# Computed edits to an antibody Fv against PqqD

## Target and site

The target is coenzyme PQQ synthesis protein D (PqqD) from Actinomycetes; the sequence shown may be one domain of it. PqqD is a small protein that binds the precursor peptide PqqA during synthesis of the cofactor PQQ.

Target sequence: MILALADGVSFRQTNTGLVMLFNRVSGIMYELNETAAEIAKIVADGATRLDELVDRMCVAFDGDSALIGEDTRRFVSDFIKLGIVTAREGED

The binder is an antibody Fv, a heavy-chain and a light-chain variable domain, numbered sequentially along each chain.

Starting binder sequence: VH: EVQLQQSGPELVKPGASVKISCKASGYTFSEHEMNWVKQSPEKSLEWIGEMVIRNLIKTYNQNFKAKATLTVDQSSSTAYMQLKSLTSEDSAVYYCARSLELPGGPKLGPFDVWGTGTTVTVSS VL: DIQMTQSPASLSASVGATVTITCRTSENVDGSLAWYQQRQGKSPQLLVYAASKLADGVPSRFSGSGSGTQYSLKINSLQSEDVARYYCQHYYNFPFTFGGGTQLEIK

Here is the predicted structure of the unmutated complex.
């Protein structure tokens, strides 16, 4: 599974450090917590494999790697549902 | 029994703020998204936004992003919506509504349980 | 935003009649369509989702149908407790939008 930000979605960061995503096509605004913001940053840097994303989250956050991986996959599922991220299978 | 109990009616002056509560019971609060809907005579029903309770991702309709702020208290299973800079156009009934979880992957869902409603009246 | 056109705006029918309310969408919503009933002074209640699936506890005299951009709610054997306002809603993508509503009355 290869992840990318959905077309038209971009970062905004407030002067207080709050991370926001904005979809310029729909006008929808997303407000993210710290964990969600880290996931979005990684995916925004370029198309990212799901297992690579999980590994990078385990490096970025302290704790049980199995729990971090589970939480990361749940965030990704939510991001797809919300239209923040698109996913495709790595068929090629 | 799944219930969403909202706070009582509000009569407020223009320019004020109001915070509406929505207390959930009868289900695991973190397993469903919470939505907010405005009902007015002019525009009928309008979706304001939602919160994914388990991870606090908030999604706002562009028409409400400058008006509404969504928050939650996980320990009391209570969602909140604050409306600011109120005008007469904000006079409406406001509902919280729980998303129905659908099978078959990450899908958006309709609202299977609605709150009791909160009438906000902005005086002229 | 997907525009939701609901018709008729109001209708009146006798107990026992069959009535149909329609909802047209400006874009394909791929069956991600719900119907709500709102009795006067009450909160909306989900009747139908996924275009044709009845919500729990909804009488079988209600049915939904349609696909693509055209959807219908049908009420067979109309009863006096069915006096309400009915709304369609899509949940295909954000923002969610609603139809303007249909007021059902009994003659």
């Amino acid at each position: 599974m290869i992840l990318a930000l959905a077309d038209g979605v971009s970062f905004r960061q407030t002067n207080t450090g709050l991370v926001m995503l904005f979809n310029r096509v729909s006008g929808i605004m997303y407000e993210l917590n710290e964990t969600a913001a880290e996931i979005a940053k990684i995916v925004a840097d370029g198309a990212t494999r799901l297992d690579e994303l999980v590994d990078r989250m385990c490096v970025a956050f302290d704790g049980d790697s199995a729990l971090i991986g589970e939480d990361t996959r749940r965030f990704v599922s939510d991001f797809i549902k919300l239209g923040i991220v698109t996913a495709r299978e790595g068929e090629d | 029994e799944v219930q969403l109990q909202q706070s009582g009616p509000e009569l407020v002056k223009p320019g004020a703020s109001v915070k509406i509560s929505c207390k959930a019971s009868g289900y695991t609060f973190s397993e469903h998204e919470m939505n907010w809907v405005k009902q007015s005579p002019e525009k009928s029903l309008e979706w304001i936004g939602e919160m994914v309770i388990r991870n606090l991702i908030k999604t706002y309709n562009q028409n409400f992003k400058a008006k509404a702020t969504l928050t939650v208290d996980q320990s009391s299973s209570t969602a909140y919506m604050q409306l600011k800079s109120l005008t007469s156009e904000d006079s409406a009934v406001y509902y919280c509504a729980r998303s129905l979880e659908l099978p078959g992957g990450p899908k958006l869902g309709p609202f299977d349980v609605w709150g009791t409603g909160t009438t906000v009246t902005v005086s002229s | 935003d997907i525009q939701m056109t609901q018709s008729p705006a109001s209708l009146s029918a006798s107990v026992g009649a069959t009535v149909t309310i329609t909802c047209r969408t400006s874009e394909n919503v791929d069956g991600s369509l719900a119907w709500y009933q709102q009795r006067q002074g009450k909160s909306p209640q989900l009747l139908v989702y996924a275009a044709s699936k009845l919500a729990d506890g909804v009488p079988s005299r209600f049915s939904g149908s349609g696909s693509g951009t055209q959807y219908s709610l049908k009420i067979n054997s109309l009863q006096s407790e069915d006096v309400a306002r009915y709304y369609c809603q899509h949940y295909y993508n954000f923002p969610f939008t609603f139809g303007g509503g249909t007021q059902l009355e009994i003659k």

Everything below, structures and outcomes alike, is computed rather than measured, and real binding may differ.

The site combines two surfaces of the target. One is a strand running from G27 to N33, with exposed backbone and the side chains of I28, Y30 and L32. The other is helical and mixes greasy residues (A36, F75, F79, I80, L82) with charged ones (R74, D78, K81). In the starting design, CDR-H2 lies across both surfaces. Heavy-chain K58 and Y60 pair with the target strand through their backbones, heavy-chain E33 and E101 form salt bridges with target K81, and light-chain F94 and P95 cover target I28.

Each variant below is compared with the incumbent, the best-ranked design at that point.

## Heavy-chain V52T, L56G and P106L

Two of these edits are in CDR-H2 and one is in CDR-H3. In the starting design, V52 rests against target L82, L56 has a marginal contact with target E31, and P106 lies against target I80 and K81. The combined variant is predicted to strengthen binding and becomes the incumbent. T52 now has only slight contact with target D78 and L82, G56 stays marginal, and L106 reaches target S77. Heavy-chain I57 also loses its contact with target F75. The contacts do not explain the gain, and the three edits cannot be separated.

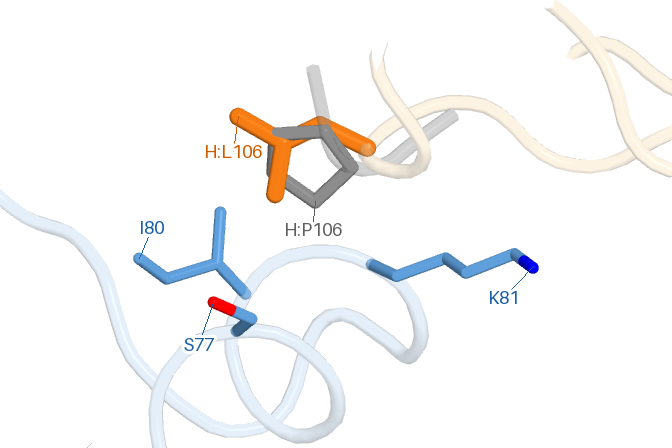
Heavy-chain P106L near target S77, I80 and K81, with the old side chain in gray, the new one in orange and the target's residues in blue. Throughout, dashed lines are the polar contacts of just the one model drawn; the text follows the consensus of the predictions, so the two can differ.

## Heavy-chain T52S, E101K and L108I

T52 in CDR-H2 touches target D78 and L82 lightly. In CDR-H3, E101 forms a salt bridge with target K81, and L108 lies against the same lysine. This variant is predicted to bind far more weakly, so the incumbent stands. The model does not settle on a reliable placement, leaving no new contacts to read. A likely contributor is E101K, which would set a positive charge against the positive K81, although the other two edits may share in the loss.

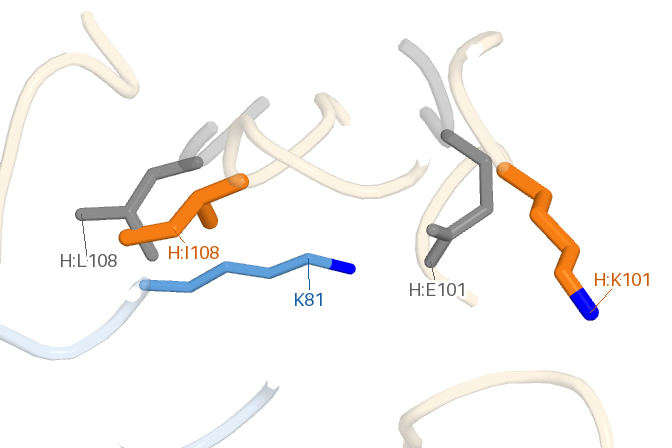
Heavy-chain L108I and E101K near target K81.

## Heavy-chain G105R

G105 sits in CDR-H3, at the edge of the interface, with a marginal contact to target K81. Replacing it with arginine leaves the predicted ranking essentially unchanged, and the incumbent is kept. R105 is no closer to K81 than the glycine was, while neighboring heavy-chain L106 picks up target I80. The long, charged side chain probably finds no partner here, since K81 is also positive.

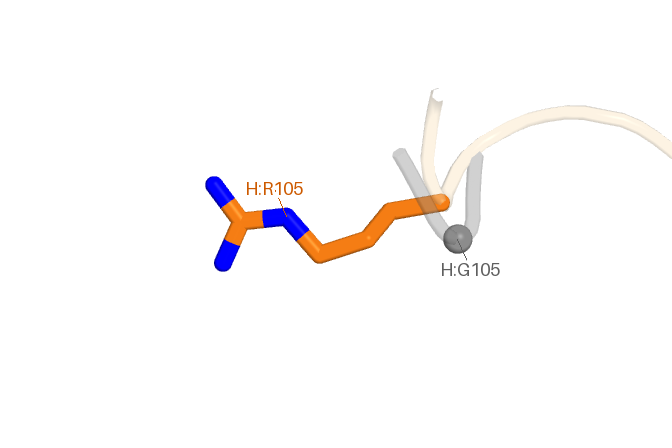
Heavy-chain G105R, with no target residue close enough to be drawn.

## Heavy-chain T59W

T59, in CDR-H2, lies against target Y30 on the strand. The edit swaps this small side chain for the largest one available. The variant scores far below the incumbent, which is retained. Its placement at the site is not reliable, so its contacts cannot be described. The likely reason is size: tryptophan may need more room than the space beside Y30 offers.

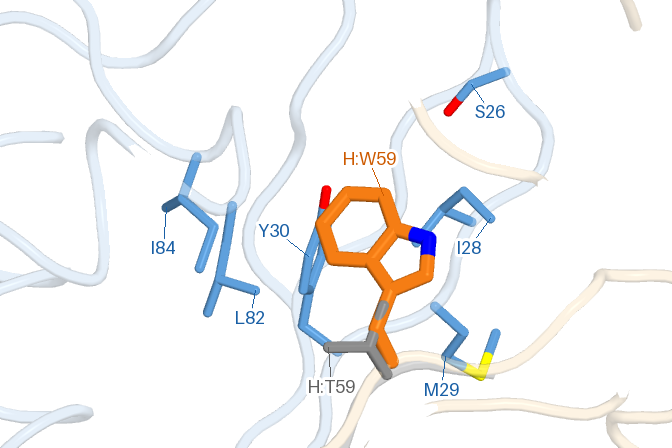
Heavy-chain T59W, laid onto the earlier design's pose, near target S26, I28, M29, Y30, L82 and I84.

## Heavy-chain R54Y, N55T and I57Q

All three residues belong to CDR-H2. R54 forms a salt bridge with target D78, though it also sits near the like-charged R74 and K81. N55 makes a backbone hydrogen bond to target N33, lies against F75 and hydrogen-bonds to D78. I57 fills a greasy patch formed by target L32, A36, F79 and L82. Together, the edits bring a large predicted loss, and the incumbent does not change. Again the model offers no dependable placement. The variant gives up both the positive charge facing D78 and the greasy side chain at 57, and either could plausibly contribute; the trial does not say which matters more.

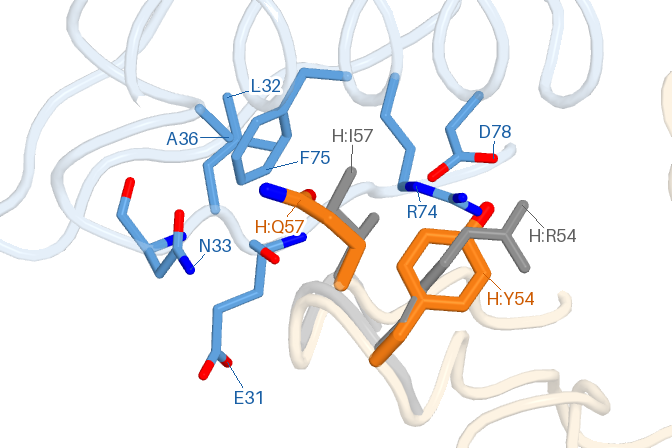
Heavy-chain I57Q and R54Y, laid onto the earlier design's pose, near target E31, L32, N33, A36, R74, F75 and D78.

## Light-chain F94V

F94, in CDR-L3, spans target I28 and L82, linking the light chain to both the strand and the helical surface. Valine keeps the greasy character but is much smaller. This single edit is predicted to weaken binding by a large margin, and the incumbent holds. No trustworthy contacts emerge for V94. Lost bulk is the probable cause, because valine cannot cover as much greasy surface as phenylalanine.

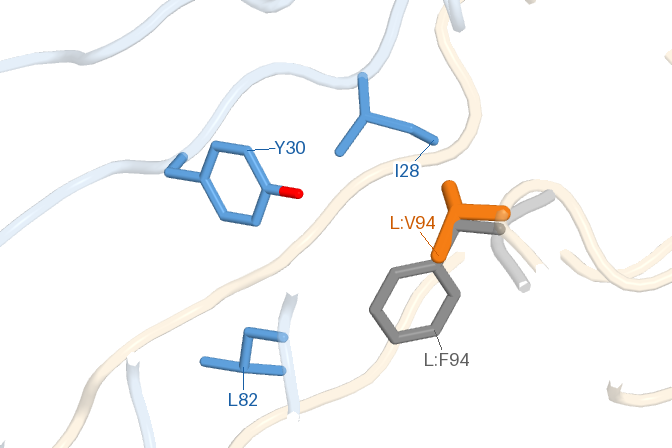
Light-chain F94V, laid onto the earlier design's pose, near target I28, Y30 and L82.

## Heavy-chain N55I

This edit returns to position 55 in CDR-H2, now on its own. N55 bonds to target N33 through its backbone, contacts F75 and hydrogen-bonds to D78. With isoleucine the variant ranks higher and becomes the new incumbent. The backbone bond to N33 survives, the hydrogen bond to D78 is gone, and I55 lies against target F75, D78 and F79. The gain probably reflects a greasy side chain suiting the two phenylalanines better than a polar one does.

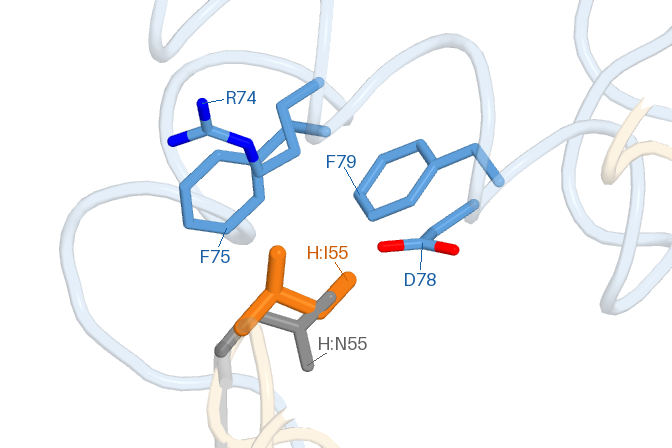
Heavy-chain N55I near target R74, F75, D78 and F79.

## Heavy-chain G105T

Position 105 in CDR-H3 still holds glycine, with its marginal contact to target K81. Threonine is small, polar and uncharged. The variant scores above the incumbent and replaces it. Yet T105 makes no steady contact with the target, so the interface does not explain this predicted gain. An effect on the loop itself is possible, but nothing here shows one.

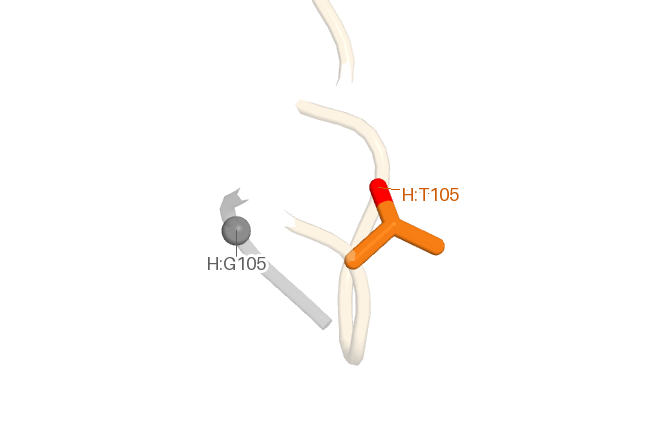
Heavy-chain G105T, with no target residue close enough to be drawn.

## Heavy-chain T52W, G56Y and T59M

Three small CDR-H2 residues become larger. T52 touches target D78 and L82 lightly, G56 is marginal to E31 and N33, and T59 lies against Y30. The variant is predicted to bind far more weakly than the incumbent, which stays in place. This happens despite added contacts: W52 reaches target D78, K81 and L82, M59 reaches I28, Y30 and L82, and heavy-chain L106 gains K81. At the same time, heavy-chain E33 loses its salt bridge with K81. The added bulk may cost more than it earns by displacing that charge pair, but the edits cannot be told apart.

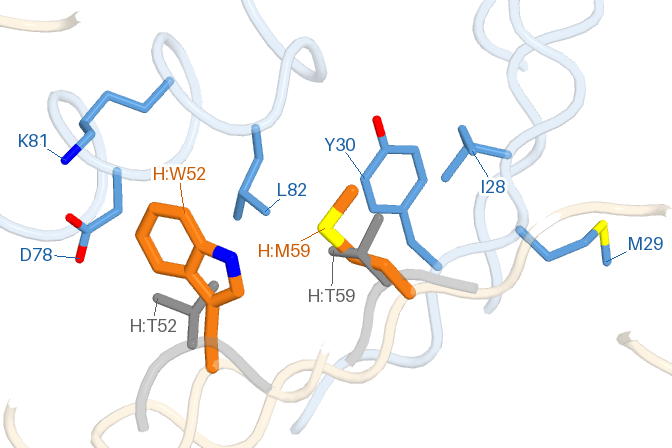
Heavy-chain T59M and T52W near target I28, M29, Y30, D78, K81 and L82.

## Heavy-chain L106I with light-chain F94Q and P95I

L106 in CDR-H3 contacts target S77 and I80. In CDR-L3, F94 covers target I28 and L82, and P95 rests on I28. The combination is a predicted loss, a plain one, and the incumbent remains. I106 shifts to target I80 and K81, Q94 to L82 and G83, and I95 to S26. Heavy-chain Q62 gains M29, but heavy-chain W47 loses I28. Target I28 is thus left without three of its neighbors, and the polar Q94 is a poor substitute for a greasy aromatic, though the loss cannot be pinned on one edit.

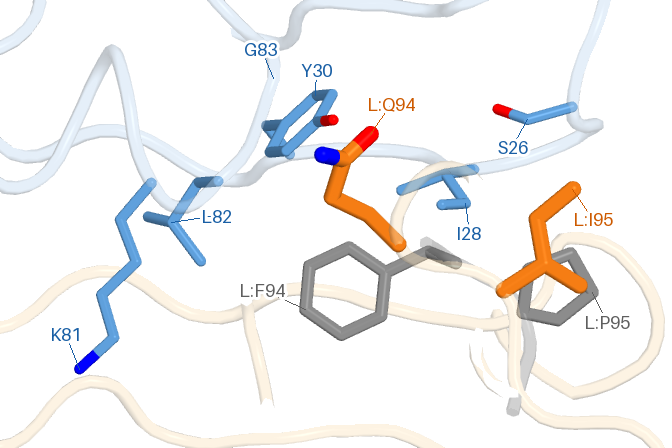
Light-chain F94Q and P95I near target S26, I28, Y30, K81, L82 and G83.

## Heavy-chain I55V, T59S and K107R

These edits are conservative. In the incumbent, I55 keeps its backbone bond to target N33 and lies against R74, F75 and D78; T59 contacts Y30; K107 in CDR-H3 is marginal to K81. The variant comes out level with the incumbent, which is kept. All the listed contacts persist with the new residues. That fits the chemistry, since each edit preserves the general character of the side chain: greasy at 55, small and polar at 59, positive at 107.

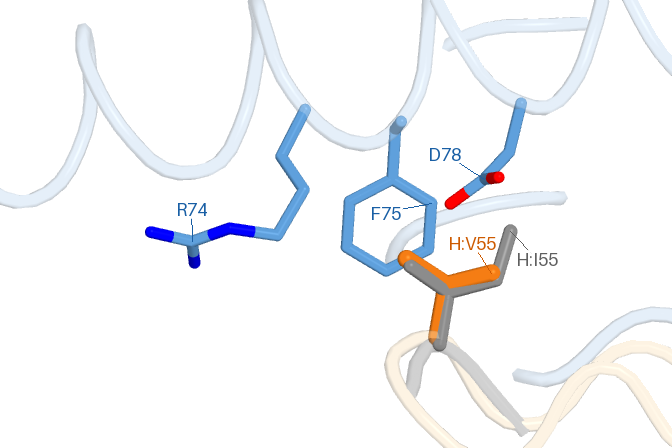
Heavy-chain I55V near target R74, F75 and D78.

## Heavy-chain R54S

R54 in CDR-H2 forms a salt bridge with target D78 and lies against R74, with the like-charged K81 nearby. Serine is short and neutral. This single edit is predicted to weaken binding, and the incumbent carries on. S54 keeps only slight contact with R74 and D78. Loss of the charge pair with D78 is the likely reason, and it seems to outweigh any relief from the nearby positive charges.

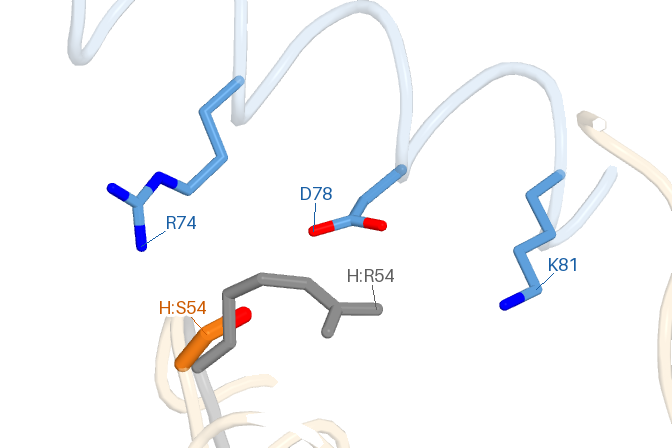
Heavy-chain R54S near target R74, D78 and K81.

## Heavy-chain T52S, I57T and K107R

T52 touches target D78 and L82 lightly, I57 fills the patch of L32, A36, F79 and L82, and K107 is marginal to K81. The variant ranks far lower, leaving the incumbent as it was. The model again gives no reliable placement. I57T is a reasonable suspect, since it puts a smaller, more polar side chain against a greasy patch, but T52S is not ruled out.

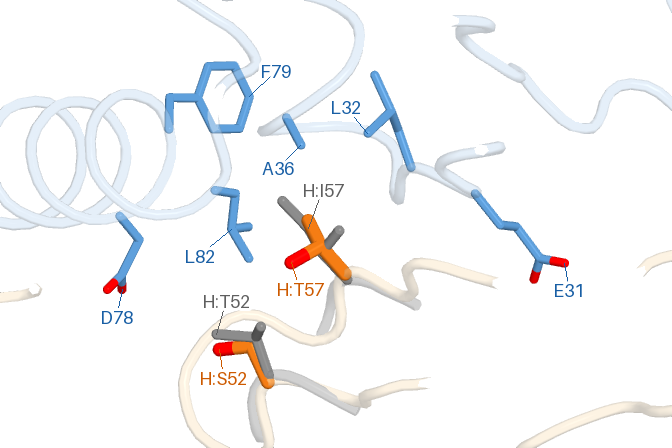
Heavy-chain I57T and T52S, laid onto the earlier design's pose, near target E31, L32, A36, D78, F79 and L82.

## Heavy-chain I55N

This edit restores the starting residue at position 55 while the rest of the incumbent stays. I55 lies against target R74, F75 and D78 and bonds to N33 through its backbone. The predicted loss is large, and the incumbent is retained. N55 keeps the backbone bond and the F75 contact and regains a hydrogen bond to D78, but no longer lies against R74. The polar side chain again appears to suit this surface less well than a greasy one.

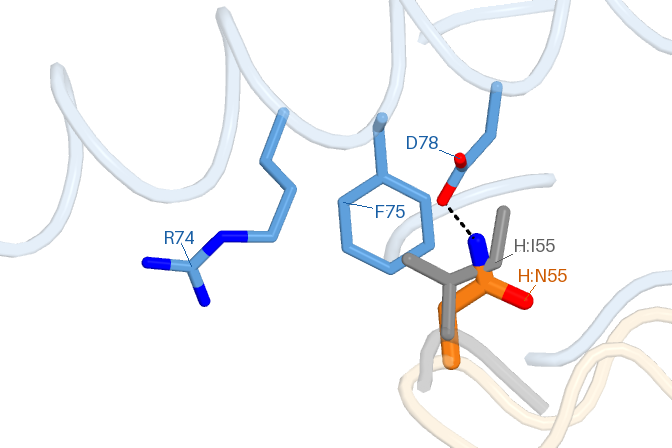
Heavy-chain I55N near target R74, F75 and D78.

## Heavy-chain E31D, I55N and G56L

E31 in CDR-H1 has no steady target contact, I55 has the contacts just described, and G56 is marginal to target E31 and N33. This variant, too, is predicted to bind far more weakly, and the incumbent stands. D31 still touches nothing steadily, L56 stays marginal, and N55 again trades R74 for a hydrogen bond to D78. Heavy-chain I57 also loses target A36. I55N alone is already costly, so it probably accounts for much of the loss; the other two edits remain unresolved.

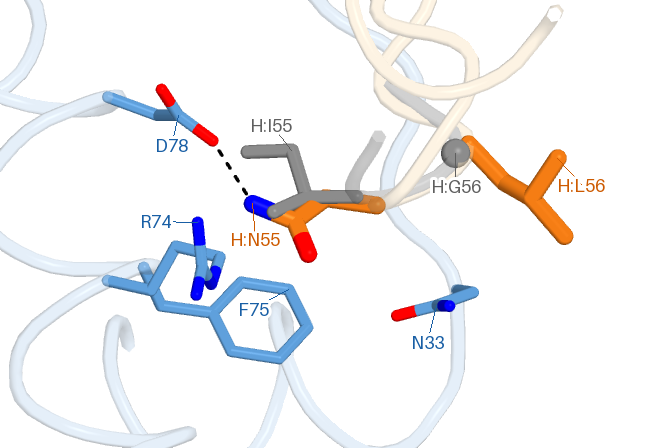
Heavy-chain I55N and G56L near target N33, R74, F75 and D78.

## The final design

The best-ranked design carries heavy-chain V52T, N55I, L56G, G105T and P106L, with the light chain unchanged. It is predicted to bind far more tightly than the starting design, and its modelled interface is confident.

Final binder sequence: VH: EVQLQQSGPELVKPGASVKISCKASGYTFSEHEMNWVKQSPEKSLEWIGEMTIRIGIKTYNQNFKAKATLTVDQSSSTAYMQLKSLTSEDSAVYYCARSLELPGTLKLGPFDVWGTGTTVTVSS VL: DIQMTQSPASLSASVGATVTITCRTSENVDGSLAWYQQRQGKSPQLLVYAASKLADGVPSRFSGSGSGTQYSLKINSLQSEDVARYYCQHYYNFPFTFGGGTQLEIK

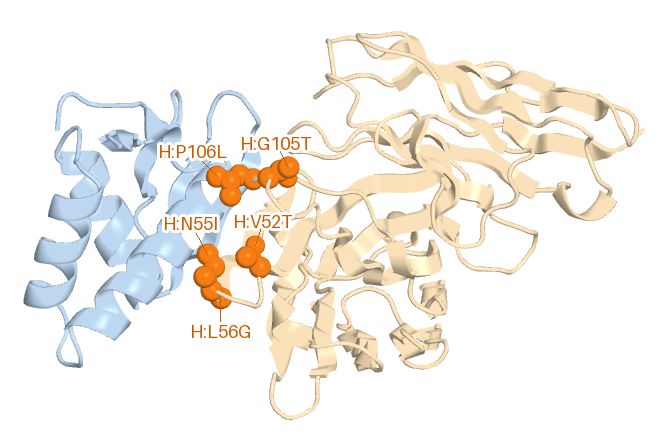
The whole final complex, with the target in pale blue, the binder in pale orange and the side chains that differ from the start as orange spheres.

## What this target wants from a binder

The predictions favor a CDR-H2 that matches the target's mix of greasy and charged surface. Heavy-chain position 55 wants a branched greasy side chain against F75 and its surroundings: isoleucine outranks asparagine in both direct comparisons, and valine appears equivalent. Position 54 wants a positive charge to pair with D78. Position 57 appears to want a greasy side chain, though both polar replacements came with other edits. Position 59 wants something small beside Y30; tryptophan is costly, while serine seems tolerated.

On the light chain, position 94 wants a large greasy aromatic across I28 and L82. In CDR-H3, a negative charge at 101 suits K81, although its reversal was tried only alongside other edits. Leucine at 106 and threonine at 105 belong to the best design, but the contacts do not explain why they help.

The predictions advise against bulk in the middle of CDR-H2, loss of charge pairs with D78 or K81, and polar side chains facing the greasy patches. They also warn against counting contacts alone, since one variant gains several and still ranks far lower.